The binder covers a largely nonpolar patch of its target, a glycoside hydrolase family 95-like protein from an unclassified Paenibacillus. Strands supply valine, leucine and tryptophan side chains to this surface, while neighbouring loops add prolines, another tryptophan and an arginine.

Target sequence: MLLQSHERDIHLLPALPGEWNEGSVKGLRARGGYTVNVSWANGLLEEATVTADFDGRSSVRYRGQTLDIDFTAGTSVTIGTAEEGLLRIRRGDAGTA

Starting design, a helical minibinder of 67 residues: SNLSEKEKKELMKELYEKVKEFIKNGGGTLEEFKKEYPKEYEEYVEKIGEISANLVFAMAEAAVKKQ

Folding the sequences together gives this model.
Amino acid sequence: MLLQSHERDIHLLPALPGEWNEGSVKGLRARGGYTVNVSWANGLLEEATVTADFDGRSSVRYRGQTLDIDFTAGTSVTIGTAEEGLLRIRRGDAGTA
Amino acid sequence: SNLSEKEKKELMKELYEKVKEFIKNGGGTLEEFKKEYPKEYEEYVEKIGEISANLVFAMAEAAVKKQ
């Protein structure tokens, strides 16, 4: 049965009320065994770190953009935005597990 | 989902107020909210995304704790 083999989607901050112009939150849980830390400014995502409990492929989505990521159990992927608002994977080892 | 950014913002504000009320009435955690209102929580997750729903909970919790 192939119906259950879809990649899981992790939607980052699709809409923020204007009262929440900037901030950060750590430890947001998402189904599929993900923990997400996010920061934003001017109502837009600055950075997200996604840590996976299990091996798996998931799509990370933000404002019409999609990054497909193969996660390894116990590891993190850090995602930032460029000035144009383009979603980009960061690959530095500082602060990642 | 077909929801506009404006519609998602309104849903986030709505959830924010519901969570503040939940906490003020003796509720406490996101897990308790999910257990008490599982269908309502899943509707928000479907409409605005799970990360957004959980972020709203954290923001509401911080706002109430400030008191």

All structures and outcomes described here are computed, and none comes from an experiment. The binder meets the patch mainly with its first and fourth helices. Each step makes one replacement in the parent, meaning the best design up to that point.

## Step 1: glutamate 42 to glycine

Glu42, in the binder's third helix, forms a salt bridge with Arg31 in a target loop. The glycine variant is predicted to bind less well than the parent and is set aside. Gly42 makes no lasting contact, and the binder's Glu50 also loses its salt bridge to Arg31. The two glutamates may cooperate in holding the arginine.

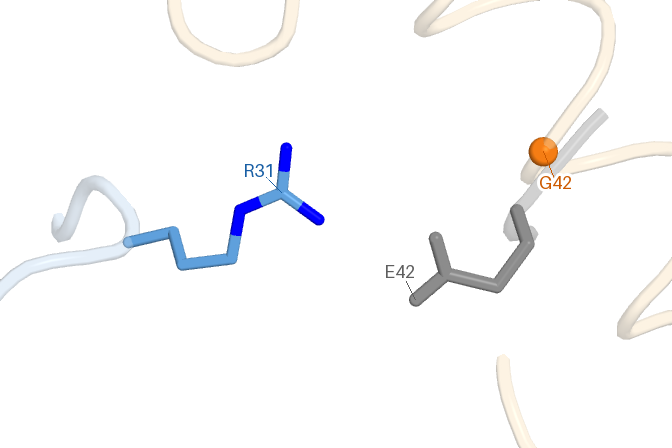
Glutamate 42 to glycine beside the target's Arg31, with the old side chain gray, the new one orange and target residues blue, as in all the close-ups. Here and below, any dashes link polar atoms that lie close in one sampled model; a bond that most other predictions lack is treated as absent in the text.

## Step 2: glutamate 42 to phenylalanine

An aromatic ring now replaces the same partner of the target's Arg31. In the prediction, this mutant looks like a large setback. Phe42 finds no stable contact, both salt bridges again disappear, and the binder's Leu55 leaves the target's Leu28. Since neither a tiny nor a bulky neutral residue serves, the negative charge is probably what matters, and Glu42 stays.

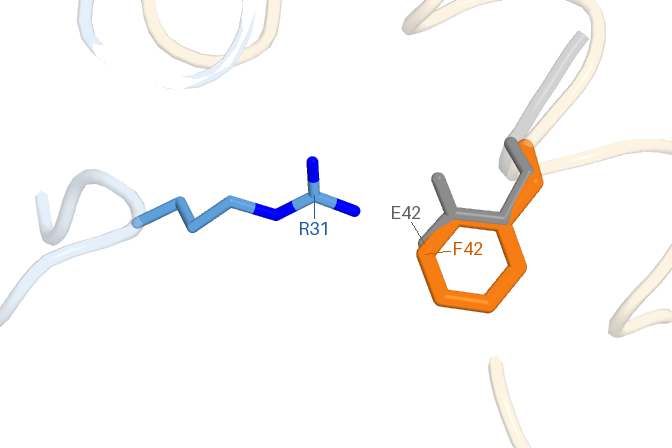
Glutamate 42 to phenylalanine, shown with the target's Arg31.

## Step 3: isoleucine 48 to leucine

Ile48, also in the third helix, only grazes the target's Pro14. The binder bearing leucine is predicted to hold the target less well than the parent and is dropped. Leu48 brushes the target's His11 instead, while the binder's Leu55 loses the target's Val25. With so little direct contact, the effect may be indirect, through the seating of the fourth helix.

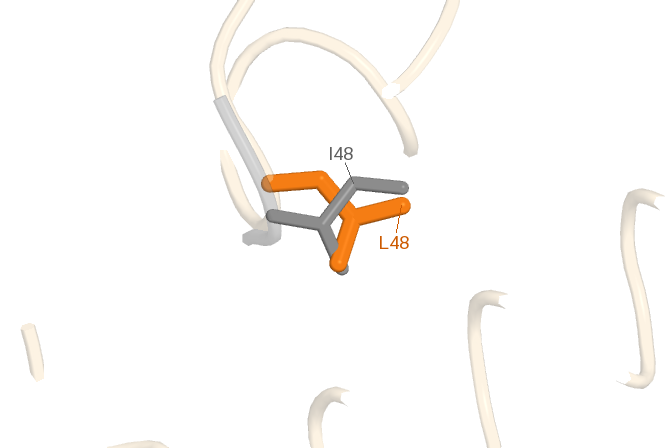
Isoleucine 48 to leucine, with no target residue near enough to be drawn.

## Step 4: lysine 8 to arginine

Lys8, in the first helix, rests against the target's Pro14. With arginine, the binder is expected to bind less avidly, so the parent stands. Arg8 still meets Pro14, and the binder's Glu5 gains the target's Ala15, but Lys9 and Met12 of the binder lose the target's Pro17 and Leu16, respectively. The broad, charged guanidinium group may sit poorly against this nonpolar loop.

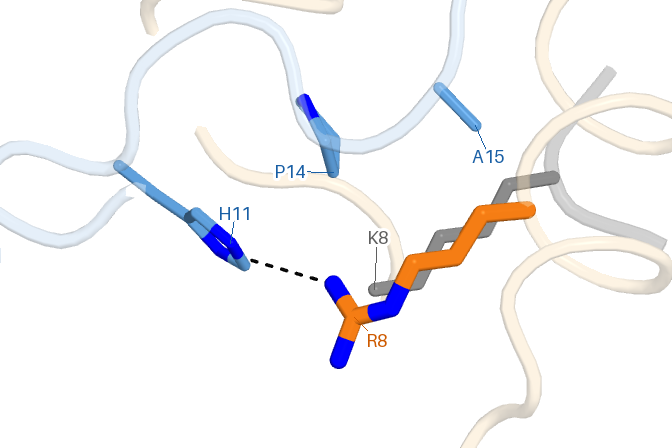
Lysine 8 to arginine, shown with the target's His11, Pro14 and Ala15.

## Step 5: lysine 8 to isoleucine

The same lysine, lying on the target's Pro14, gives way to a branched hydrocarbon. The predicted result is better binding, and this variant becomes the parent. Ile8 covers both Pro14 and Ala15 of the target, although the binder's Met12 loses the target's Leu16. Proline and alanine side chains offer only carbon and hydrogen, which plausibly favors isoleucine over either positively charged residue.

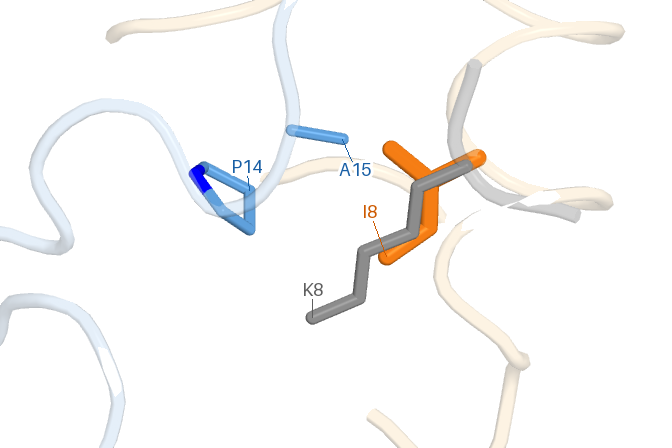
Lysine 8 to isoleucine, shown with the target's Pro14 and Ala15.

## Step 6: lysine 13 to glutamate

In the parent, Lys13 of the first helix touches the target's Pro17 and pairs with its Glu19. The glutamate variant is predicted to bind about equally and is not adopted. Glu13 keeps the proline contact but forfeits the salt bridge, and the binder's Lys9 loses the target's Ala15. Tolerance of a reversed charge suggests that this ion pair contributes little, as is common where water competes.

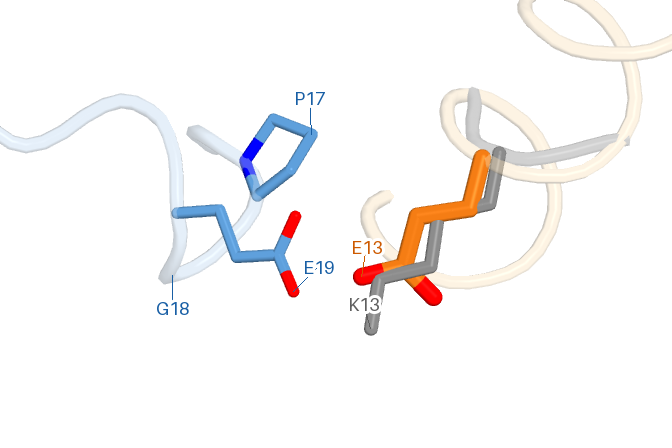
Lysine 13 to glutamate, shown with the target's Pro17, Gly18 and Glu19.

## Step 7: isoleucine 51 to leucine

Ile51, in the fourth helix, lies against Leu28 and Val36 on the target's strands. The leucine mutant looks much worse in the model, so isoleucine remains. Leu51 touches the same residues; elsewhere, the binder's Ser52 gains the target's Pro14 and its Lys9 loses the target's Leu16. These contacts do not explain so large a loss. The site may be sensitive to where the side chain branches.

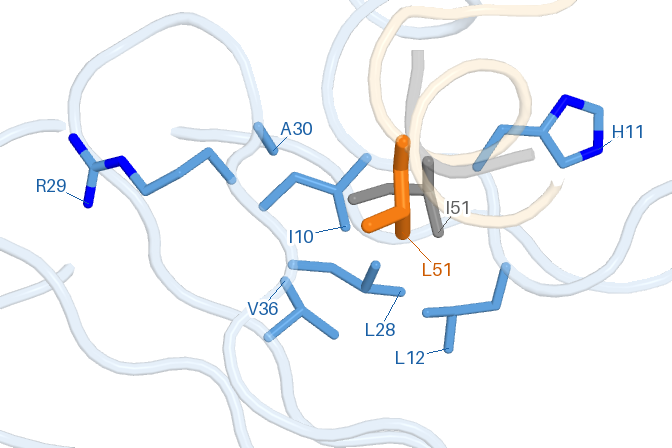
Isoleucine 51 to leucine, shown with the target's Ile10, His11, Leu12, Leu28, Arg29, Ala30 and Val36.

## Step 8: leucine 55 to valine

One helical turn along, Leu55 sits among the target's Val25, Leu28 and Trp40. The binder bearing valine is predicted to grip far less well than the parent and is discarded. Val55 retains Val25 and Trp40 but exchanges Leu28 for the target's Leu13. The shorter side chain probably underfills this hydrophobic site, and valine is also less favorable in a helix.

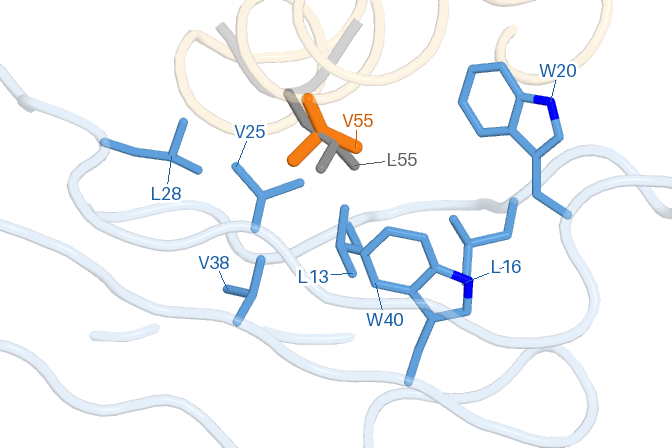
Leucine 55 to valine, shown with the target's Leu13, Leu16, Trp20, Val25, Leu28, Val38 and Trp40.

## Step 9: alanine 58 to isoleucine

Ala58 presents a methyl group from the fourth helix to the target's Val25. With isoleucine, binding is expected to be less avid than the parent's, and alanine is kept. Ile58 still touches Val25, but the binder's Leu55 and Met59 lose the target's Leu28 and Trp40, respectively. The extra bulk may prop the helix away from the strands.

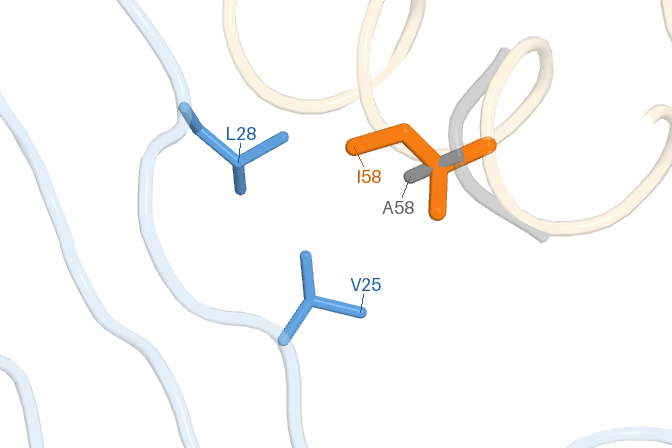
Alanine 58 to isoleucine, shown with the target's Val25 and Leu28.

## Step 10: valine 56 to phenylalanine

Val56, in the fourth helix, leans on Trp20 in a target loop. For phenylalanine, the prediction is much worse binding, and the parent is unchanged. The model cannot place this binder reliably on the target, so no new contacts can be described. One possibility is that the ring is too large for the space beside the tryptophan.

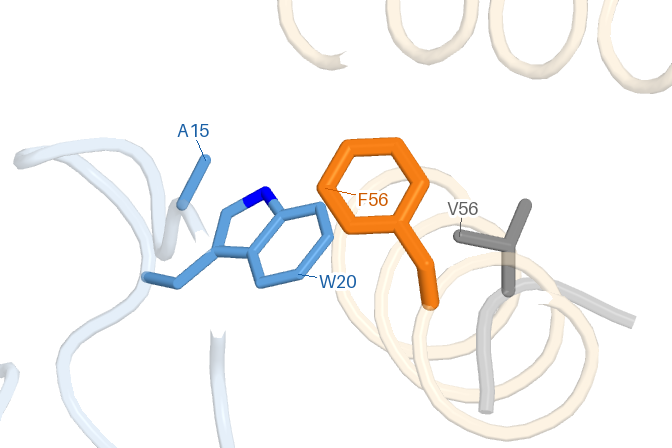
Valine 56 to phenylalanine, shown with the target's Ala15 and Trp20.

## Step 11: isoleucine 48 to leucine, with Ile8 present

The replacement from step 3 returns in the current parent, where Ile48 again just skims the target's Pro14. The leucine variant is predicted to bind worse and is dropped. Leu48 has no persistent target contact; the binder's Met12 regains the target's Leu16, but its Ile8 loses the target's Ala15. A loss in both backgrounds suggests that Ile48 helps position the residues that do make contact.

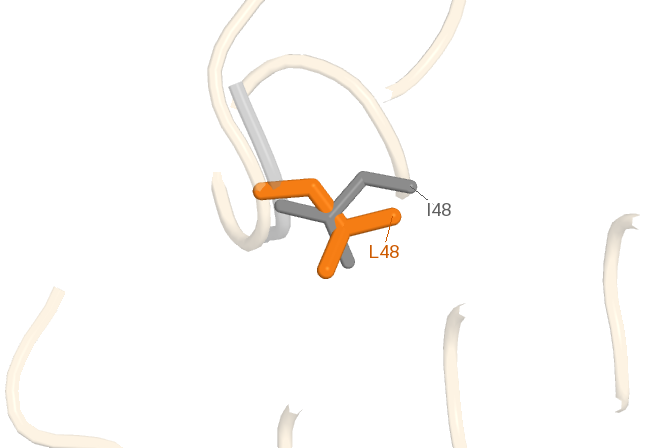
Isoleucine 48 to leucine, with no target residue within drawing range.

## Step 12: alanine 58 to leucine

Leucine now replaces the small residue facing the target's Val25. This mutant looks like a step backward in the prediction, leaving Ala58 in place. Leu58 meets the target's Leu28 instead of Val25, the binder's Met59 again loses the target's Trp40, and its Lys13 parts from the target's Glu19. Both larger residues cost the same tryptophan contact, which points to limited room.

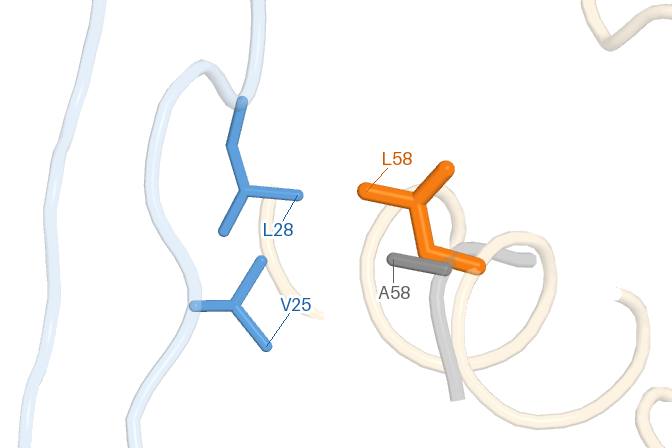
Alanine 58 to leucine, shown with the target's Val25 and Leu28.

## Step 13: serine 52 to phenylalanine

Ser52, in the fourth helix, makes only glancing contact with the target's Leu13 and Pro14. The binder bearing phenylalanine is predicted to hold the target better and becomes the new parent. Phe52 lies across the target's Leu13, Pro14 and Ala15, and the binder's Met12 gains the target's Trp20. Meanwhile, the binder's Lys9 loses the target's Leu16, and its Lys13 loses both Pro17 and Glu19. Burying nonpolar loop surface under the ring apparently outweighs those losses.

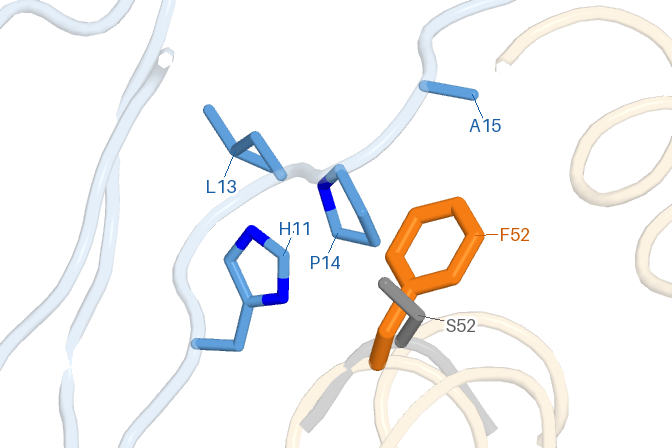
Serine 52 to phenylalanine, shown with the target's His11, Leu13, Pro14 and Ala15.

## Step 14: tyrosine 16 to phenylalanine

Tyr16, in the first helix, rests on the target's Trp20. With phenylalanine, the binder is expected to bind about as avidly as the parent, so tyrosine stays. Phe16 preserves the tryptophan contact. The ring probably does the work here, with little help from the hydroxyl group.

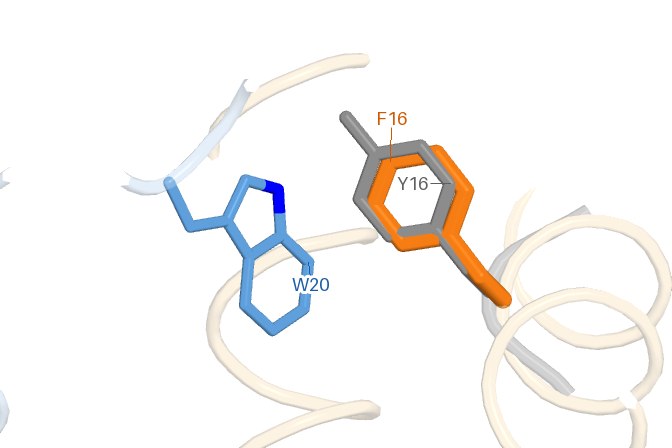
Tyrosine 16 to phenylalanine, shown with the target's Trp20.

## Step 15: methionine 59 to histidine

Met59, in the fourth helix, touches both Trp20 and Trp40 of the target. The prediction for histidine is far weaker binding, and methionine is retained. His59 reaches both tryptophans, so contacts alone do not account for the result. A flexible, nonpolar thioether may fit against these rings better than a rigid imidazole, whose nitrogens need hydrogen-bonding partners.

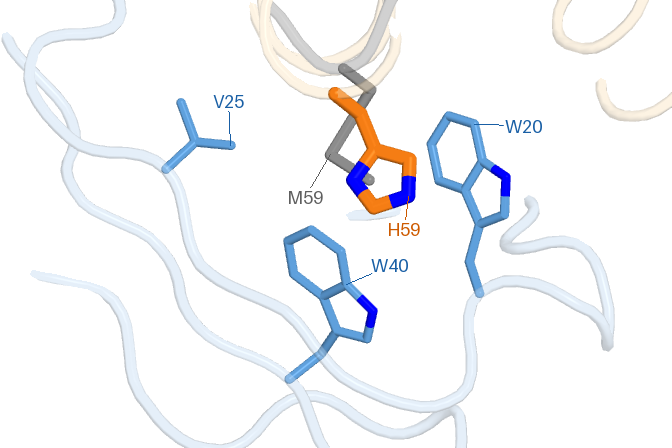
Methionine 59 to histidine, shown with the target's Trp20, Val25 and Trp40.

## Step 16: phenylalanine 52 to leucine

Phe52 spans the target's Leu13, Pro14 and Ala15. The leucine variant is predicted to bind much worse and is rejected. Leu52 keeps only Pro14, and the binder's Ile51 loses the target's Leu28. Fresh contacts from the binder's Lys9 to the target's Leu16 and Pro17, and from its Met12 to the target's Ala15, do not compensate. Since serine and leucine both trail phenylalanine, the breadth of the ring seems to matter beyond nonpolar character alone.

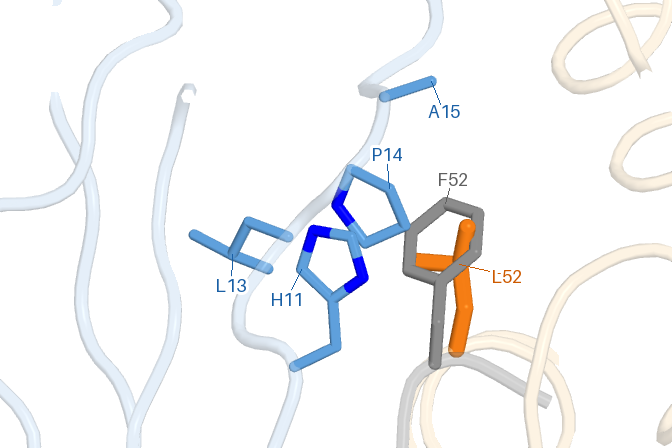
Phenylalanine 52 to leucine, shown with the target's His11, Leu13, Pro14 and Ala15.

## The resulting design and its interface

The best design overall comes from step 13 and carries lysine 8 to isoleucine and serine 52 to phenylalanine. It is predicted to bind better than the starting design, and its interface is modelled with confidence.

Final sequence: SNLSEKEIKELMKELYEKVKEFIKNGGGTLEEFKKEYPKEYEEYVEKIGEIFANLVFAMAEAAVKKQ

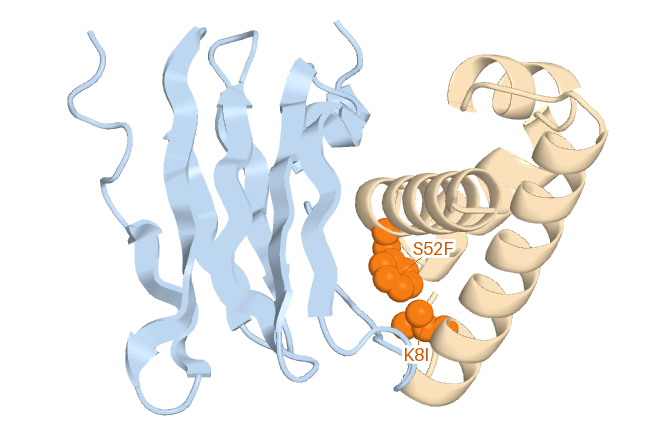
The final complex, with the target pale blue, the binder pale orange and the side chains that differ from the start as orange spheres.

The predictions favor a closely fitted nonpolar face on the binder's fourth helix. Ile51 meets the target's Leu28, Ala30 and Val36; Leu55 meets its Trp20, Val25, Leu28 and Trp40; and flexible Met59 lies against both tryptophans. Positions 56 and 58 appear to need compact residues, valine and alanine respectively. Along the target loop from Leu13 to Ala15, the preference is for more nonpolar cover, from an aromatic ring at binder position 52 and isoleucine at position 8.

At the target's Arg31, the predictions favor negative charge from the binder's Glu42, accompanied by Glu50. Glu50 and Asn54 also hydrogen-bond to the target backbone at Arg31 and Arg29, respectively, though neither is varied here. Binder position 16 accepts either tyrosine or phenylalanine, and position 13 tolerates either charge.

The changes to avoid, on these predictions, are removing the acid at binder position 42, arginine at 8, added bulk at 56 or 58, smaller side chains at 52 or 55, and histidine at 59. Even exchanging isoleucine for leucine is disfavored at 48 and 51, which suggests that this surface selects for shape as well as hydrophobicity.